Side chains at the interface of a nanobody and a YdhG-like protein

Target, a YdhG-like domain-containing protein from Alphaproteobacteria: MRPFDDPNVASAYEAFAADTRSGALDLRDLVFATAQELQPAVSVTEALRWGQPAYLSPKGTTIRLGGHTSARFALFVHCQTRLIGEFTSAFPGADRIDGNRAILFDEVGQIDPVRHGWLIARALTYHR

Starting nanobody (VHH): EVQLVESGGGLVQPGGSLTLSCAASGFTFSINIMAWYRQAPGKKRELVAYIYSGGRTYYMKSVKGRFTISRDNAKNSVYLQMNSLRAEDTAVYYCAAVGFLSSGPYWGQGTLVTVSS

Backbone model:
């Protein structure tokens, strides 16, 4: 697991329910791994936004990770982006979706590094 | 040209072991997430395990404790050690590189594993 640089973000993960925490941490690792694999590699800032762990890049749009009322954990993107629409066109029927803003997960086994890494990469490079 | 070539599949009895290998070329292997997927007859392709560039691993619930994914960056290879095999593990196993390049992820051709008495 990648160490935390910001103790406030570490505290936010500790405050999640256990099921949310484990899934959100796995998605966190995928965010950083994806950023490293981009060409060129992308610098990611980890911070809090609206009390949630958030992942920011110089030419991207914000990713947030946390719980959801209809799922055990979720990957959030900015609802005004084309990200969810492009994702569902690329991988139709593969995920539960909340509008234009979130991919919903009920267990960690639903994380797919091919599919969700693709979405994360596009979020991190959205404004390029 | 990106290539992923799986090998090591075959027929094995329940409780047996196999090691699958995947040789990769045409991309910077050491910084990619590598994964094993499988597809049983009549089922969707499913993620079995993945390994980050730094060596961190993840396993689907049904294989955790029985399968081990590993990588050798010097040989551009990823491996799946499969122990305590069960009939339900019968599938074509695919190596994948999680490509964050715009052209998408890359897949091997697959290697068949049959677990049968």
């Amino acid at each position: 697991m990648r160490p935390f640089d910001d103790p406030n973000v570490a505290s936010a993960y500790e405050a999640f329910a256990a099921d949310t925490r484990s899934g959100a941490l796995d998605l966190r690792d995928l965010v950083f791994a994806t950023a490293q694999e981009l060409q060129p590699a992308v610098s990611v800032t980890e911070a809090l936004r609206w009390g949630q762990p958030a992942y920011l890049s110089p030419k991207g749009t914000t990713i947030r990770l946390g719980g959801h009322t209809s799922a055990r954990f979720a990957l959030f993107v900015h609802c005004q982006t084309r990200l969810i629409g492009e994702f569902t066109s690329a991988f139709p029927g593969a995920d539960r979706i909340d509008g234009n803003r979130a991919i919903l997960f009920d267990e960690v086994g639903q994380i797919d590094p091919v599919r969700h890494g693709w979405l994360i990469a596009r979020a991190l490079t959205y404004h390029r | 040209e990106v290539q992923l070539v799986e090998s090591g599949g075959g027929l094995v009895q329940p409780g047996g072991s196999l090691t699958l290998s995947c040789a990769a070329s045409g991309f910077t292997f050491s910084i990619n997430i590598m994964a094993w997927y499988r597809q049983a007859p009549g089922k969707k392709r499913e993620l079995v395990a993945y390994i980050y560039s730094g060596g961190r691993t993840y396993y689907m619930k049904s294989v955790k404790g029985r399968f081990t994914i590993s990588r050798d960056n010097a040989k551009n290879s990823v491996y799946l050690q499969m122990n305590s095999l069960r009939a339900e593990d019968t599938a074509v196993y695919y190596c994948a590189a999680v490509g964050f390049l715009s052209s998408g992820p890359y897949w091997g051709q697959g290697t068949l594993v049959t677990v049968s008495s």

The site comprised two helical stretches of the target and their adjoining loops. The nanobody's CDR1 and CDR2 met the stretch from target Asp29 to Gln39, its framework met target Asp112, Pro113 and Val114, and CDR3 reached both regions. Numbering is sequential along each chain and follows no antibody scheme, and residues belong to the nanobody unless assigned to the target. All structures and binding effects were computed, and only experiments could confirm them.

1. Val98Ser greatly increased predicted affinity. In CDR3, valine had rested against target Pro113 and Val114. Serine kept the latter contact and added a hydrogen bond to target Glu37, while Tyr52 and Phe100 gave up some packing. A small hydroxyl group probably suited the nearby carboxylate better than a branched hydrocarbon did. This design became the current lead.

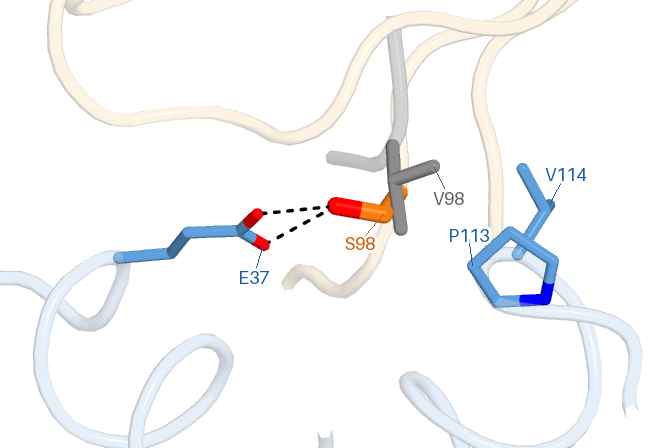
Val98Ser, with the old side chain gray, the new one orange, and target Glu37, Pro113 and Val114 blue. The close-ups each come from a single predicted structure, whose polar contacts are dashed; the discussion ignores those that don't recur across predictions.

2. Ile31Thr/Arg56Ser/Ala97Leu was predicted to impair binding severely. Ile31 in CDR1 had lain against target Glu37, Arg56 in CDR2 had formed a salt bridge with target Asp29, and Ala97 in CDR3 had grazed target Val114. The variant could not be placed reliably on the target, so its contacts were unknown, and it was set aside.

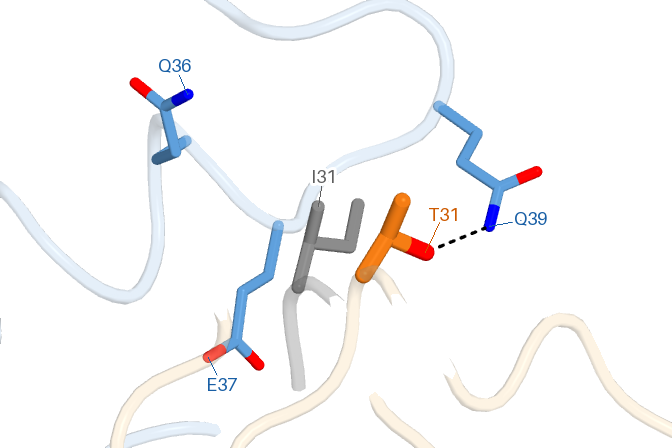
Ile31Thr with target Gln36, Glu37 and Gln39.

3. Ser30Ile/Gly54Ser/Ser103Pro was expected to enhance affinity. None of the original residues had made steady contact. Now Ile30 in CDR1 leaned on target Gln39, Ser54 in CDR2 hydrogen-bonded to target Glu37, and Pro103 in CDR3 brushed target Ala90, Trp118 and Arg122. The nanobody also shifted, bringing Ile33 onto target Val114 and letting Asn32 bond to the backbone of target Glu37. No substitution could be credited alone, and all three were carried forward.

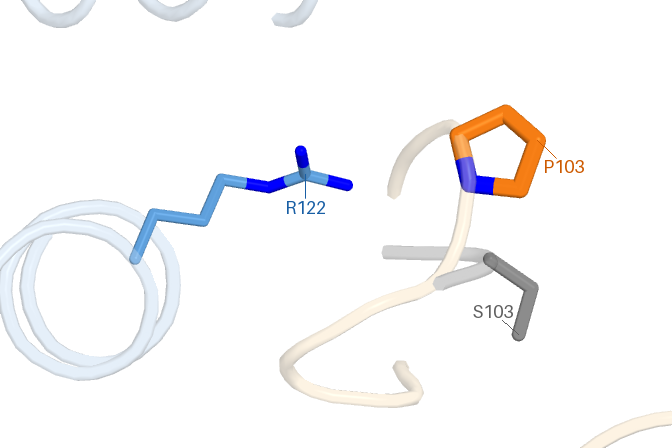
Ser103Pro with target Arg122.

4. With Tyr52Phe, predicted binding was weaker. This CDR2 ring still lay against target Ala33 and Glu37, but neighbouring hydrogen bonds disappeared, from Ser53 to target Gln39 and from Arg56 to target Gln36. The tyrosine hydroxyl may have helped position the loop, and tyrosine was retained.

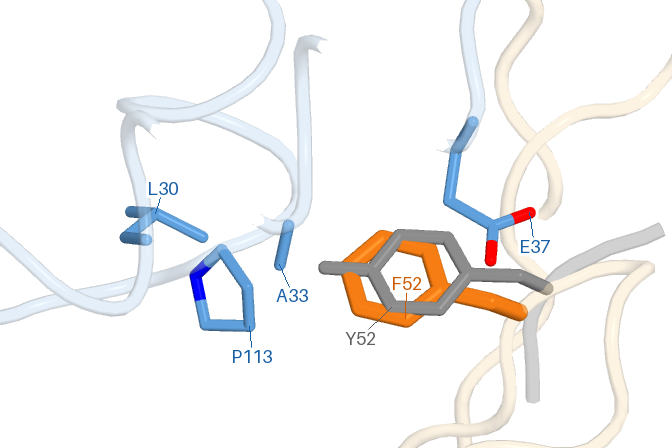
Tyr52Phe with target Leu30, Ala33, Glu37 and Pro113.

5. Tyr58Leu/Phe100Tyr/Pro103Tyr was predicted to destabilize the complex strongly. Phe100 in CDR3 had nestled among target Thr34, Glu37, Leu38, Gly117 and Ala121. Tyrosine there lost target Glu37 but gained target Trp118 and a backbone hydrogen bond to target Arg122, while positions 58 and 103 shed marginal contacts. Placing a hydroxyl in largely nonpolar surroundings may have been costly, though that change was not isolated. The current lead stood.

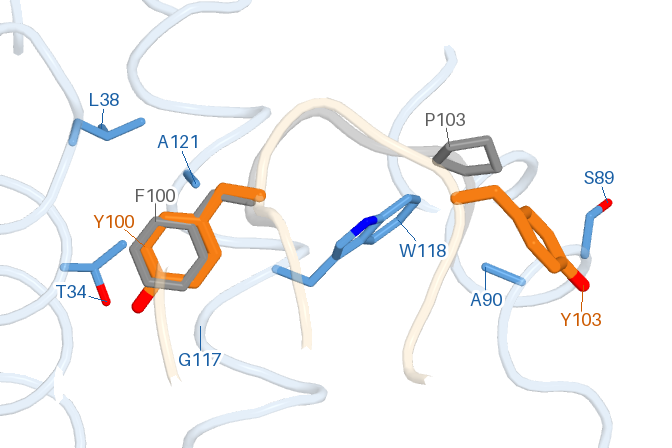
Phe100Tyr/Pro103Tyr with target residues including Thr34, Leu38, Ala90, Trp118 and Ala121.

6. Phe100Asn sharply decreased predicted affinity. Of the ring's partners, the small polar amide reached only target Leu38. This single substitution suggested that a large hydrophobic side chain was needed to span the two target helices, and phenylalanine stayed.

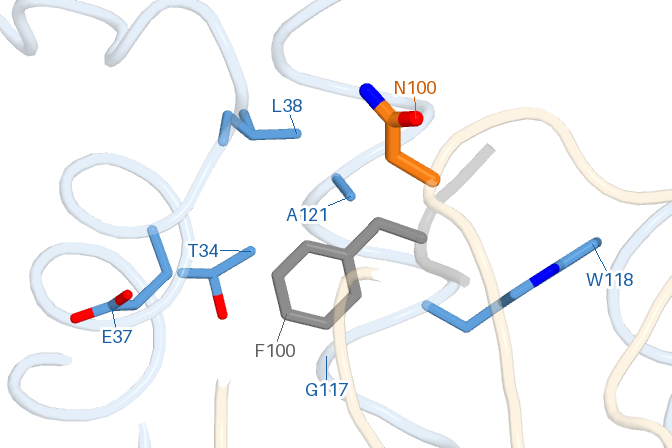
Phe100Asn with target Thr34, Glu37, Leu38, Gly117, Trp118 and Ala121.

7. Ser53Tyr was predicted to improve binding. This CDR2 position traded a hydrogen bond to target Gln39 for light contact with target Glu37 and Gln39, and the backbone of adjacent Ser54 gained a hydrogen bond to target Glu37. The benefit may therefore have been indirect, through the seating of the loop. Tyr53 joined the current lead.

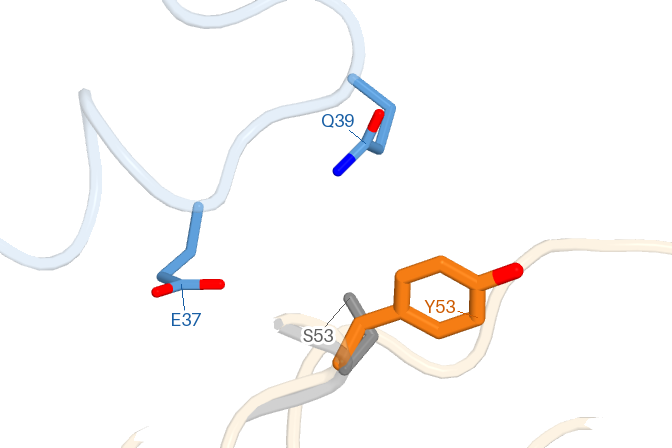
Ser53Tyr with target Glu37 and Gln39.

8. Asn32Ser/Ser54Arg/Ser98Tyr gave far weaker predicted binding. Asn32 and Ser54 had both hydrogen-bonded to target Glu37, whereas Ser98 by now only skimmed target Val114 and Trp118. No dependable arrangement of the new complex emerged. Lost hydrogen bonds or crowding by the larger side chains were plausible causes, and none of the substitutions was kept.

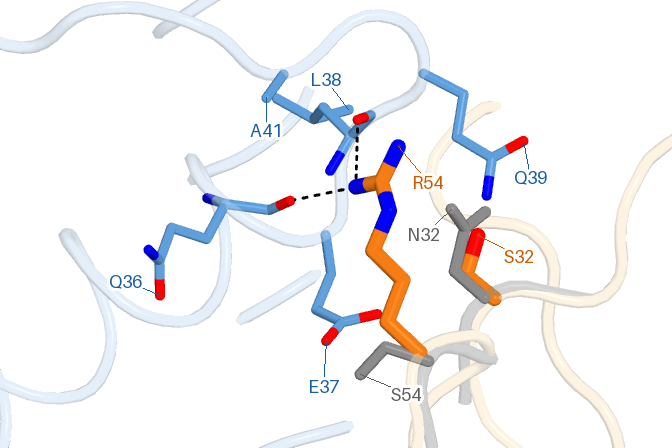
Asn32Ser/Ser54Arg with target Gln36, Glu37, Leu38, Gln39 and Ala41.

9. Phe100His/Leu101Gln/Ser102Leu was expected to reduce affinity greatly. Histidine kept target Leu38 and Ala121 and added a backbone bond to target Arg122, but lost the rest of the ring's packing. Gln101 lost leucine's contact with target Leu38, while position 102 kept its backbone bonds to target Trp118 and Arg122. Reduced hydrophobic contact along CDR3 was a likely cause, and the variant was dropped.

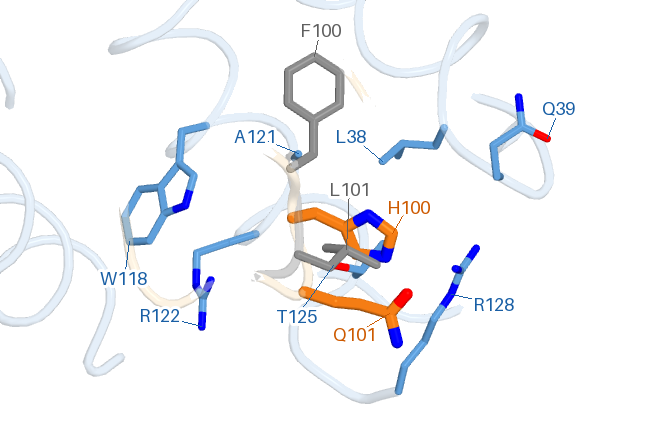
Phe100His/Leu101Gln with target residues including Leu38, Trp118, Ala121 and Arg122.

10. Predicted affinity decreased steeply with Tyr52His. The smaller, more polar ring touched target Glu37 but no longer target Ala33. Ser54 also lost its hydrogen bonds to target Glu37, and Ile30 left target Gln39. Together with round 4, this suggested that both the size and the hydroxyl of tyrosine supported the surrounding contacts. Tyr52 remained.

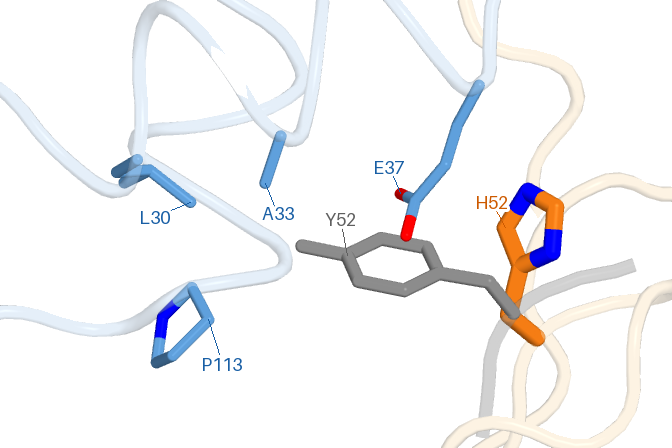
Tyr52His with target Leu30, Ala33, Glu37 and Pro113.

11. Pro105Gln was predicted to impair binding. Glutamine kept this CDR3 position's contact with target Phe91 and added target Val114. However, framework Tyr37 lost that same valine, Leu101 lost target Leu38, and Ser54 lost its backbone bond to target Glu37. Proline, whose ring restricts the backbone, may have held CDR3 in shape, and it was retained.

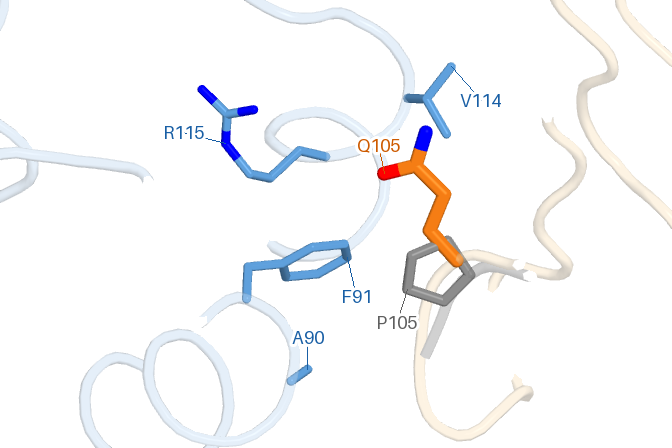
Pro105Gln with target Ala90, Phe91, Val114 and Arg115.

12. Tyr58Gly/Ser102Ala was predicted to stabilize the complex. Position 58 in CDR2 made no steady contact before or after, and Ala102 preserved serine's backbone bonds to target Trp118 and Arg122. The Phe100 backbone gained a bond to target Arg122, while Tyr37 lost target Val114. CDR3 may have settled more favorably, but the contacts did not reveal which substitution mattered. Both entered the current lead.

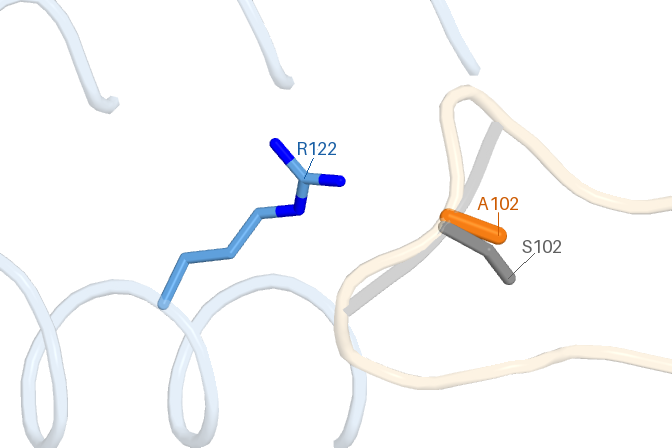
Ser102Ala with target Arg122.

13. For Asn32Met/Tyr53Asn/Pro103Phe, predicted binding was much weaker. Methionine, lacking an amide, lost the hydrogen bond from Asn32 to the backbone of target Glu37. Positions 53 and 103 remained peripheral, but Phe100 slipped off target Thr34 and Glu37 toward target Gln39. Either disturbance could have contributed, and the current lead was unchanged.

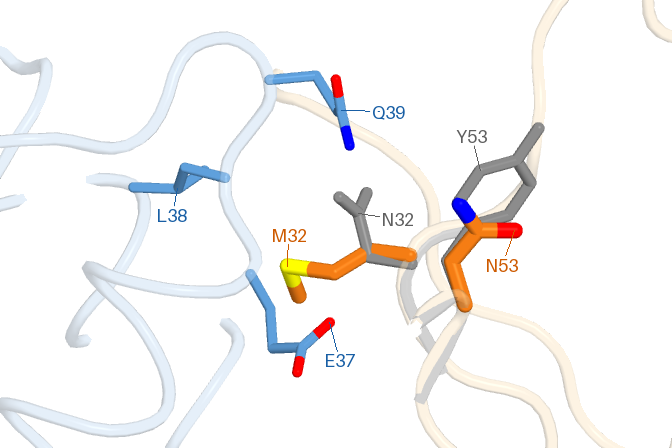
Asn32Met/Tyr53Asn with target Glu37, Leu38 and Gln39.

14. Ile33Phe was expected to reduce affinity substantially. In CDR1, isoleucine had fitted against target Pro113 and Val114, whereas phenylalanine met target Val114 and Trp118. Leu47 and Tyr50 gained contacts, but Asn32 and the Ser54 backbone lost their bonds to target Glu37, and Phe100 lost target Thr34. The bulkier ring probably displaced its neighbours, and it was not kept.

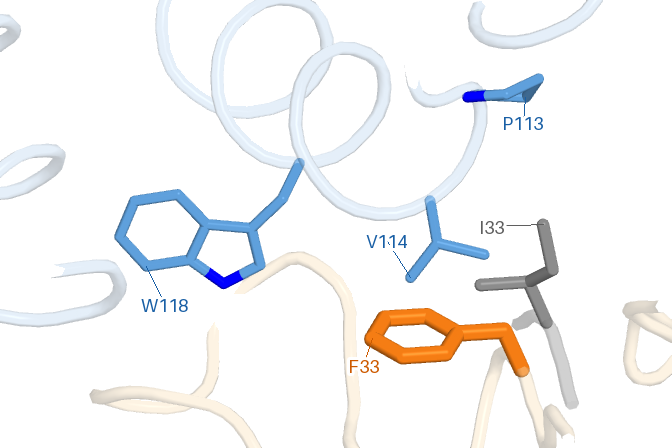
Ile33Phe with target Pro113, Val114 and Trp118.

15. Arg56Asn left predicted affinity essentially unchanged. Arginine had touched target Ala33, hydrogen-bonded to target Gln36 and formed a salt bridge with target Glu37. Asparagine offered only a hydrogen bond to that glutamate, suggesting that a neutral polar partner could serve as well as a charged one. The current lead kept arginine.

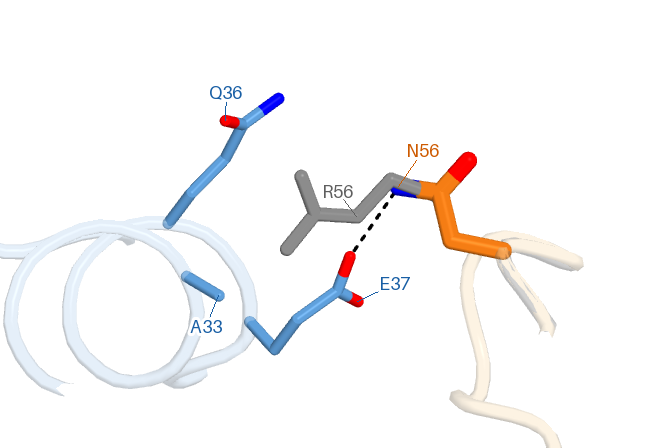
Arg56Asn with target Ala33, Gln36 and Glu37.

16. Predicted binding was about the same with Pro103Ser. Both residues made only glancing contact with target Ala90, Trp118 and Arg122, consistent with a position at the rim. Proline stayed, although this reversion suggested that the gain in round 3 owed more to the other substitutions.

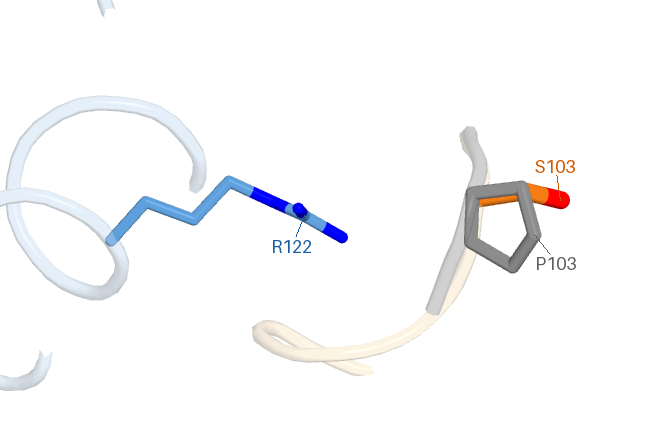
Pro103Ser with target Arg122.

17. Tyr52Arg/Phe100Ile/Leu101Phe was predicted to destabilize the complex severely. Arg52 still lay against target Glu37, but Ile100 reached only target Leu38, and Phe101 met target Arg128. Positions 100 and 101 lost their backbone bonds to target Arg122, as did Ala102 to target Trp118. Hydrophobicity alone may not have replaced the flat ring at position 100, though the accompanying substitutions clouded that inference. The variant was discarded.

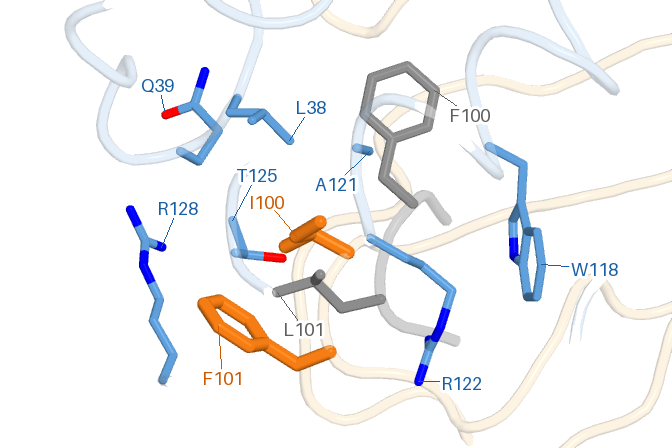
Phe100Ile/Leu101Phe with target residues including Leu38, Trp118, Ala121, Arg122 and Arg128.

The best design was the one from round 12, with far stronger predicted binding than the start. It carried Ser30Ile/Ser53Tyr/Gly54Ser/Tyr58Gly/Val98Ser/Ser102Ala/Ser103Pro.

Final nanobody: EVQLVESGGGLVQPGGSLTLSCAASGFTFIINIMAWYRQAPGKKRELVAYIYYSGRTGYMKSVKGRFTISRDNAKNSVYLQMNSLRAEDTAVYYCAASGFLAPGPYWGQGTLVTVSS

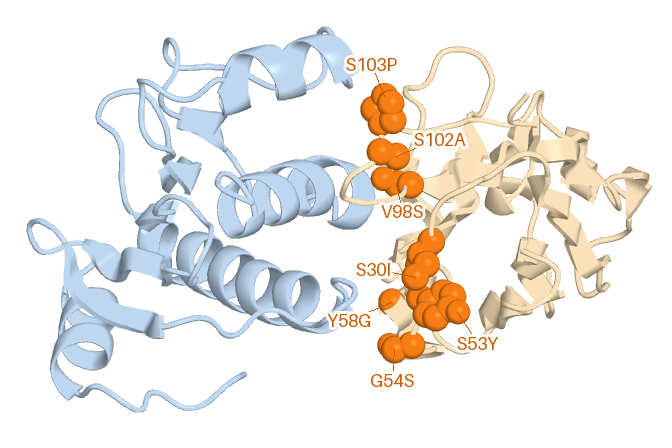
The final complex, with the target pale blue, the nanobody pale orange and side chains that differ from the start as orange spheres.

Against this target, the predictions favored phenylalanine at position 100 to bridge the two helices, with the backbone of residues 100 to 102 bonding to target Arg122 and that of 102 also to target Trp118. Around target Glu37 they favored hydrogen-bonding side chains such as Asn32 and Ser54, along with tyrosines at 52 and 53. Ile33, Leu47 and Tyr50 covered the nonpolar patch at target Pro113 and Val114, Tyr37 bonded to target Asp112, and Pro105 rested on target Phe91. Small, polar serine at 98 gave the largest predicted gain, although its initial hydrogen bond did not persist.

Position 56 tolerated asparagine and position 103 tolerated serine. The predictions disfavored a small polar residue at 100, phenylalanine or histidine at 52, a bulky ring at 33 and glutamine at 105. Every variant that replaced Phe100 or Tyr52, alone or in combination, had weaker predicted binding.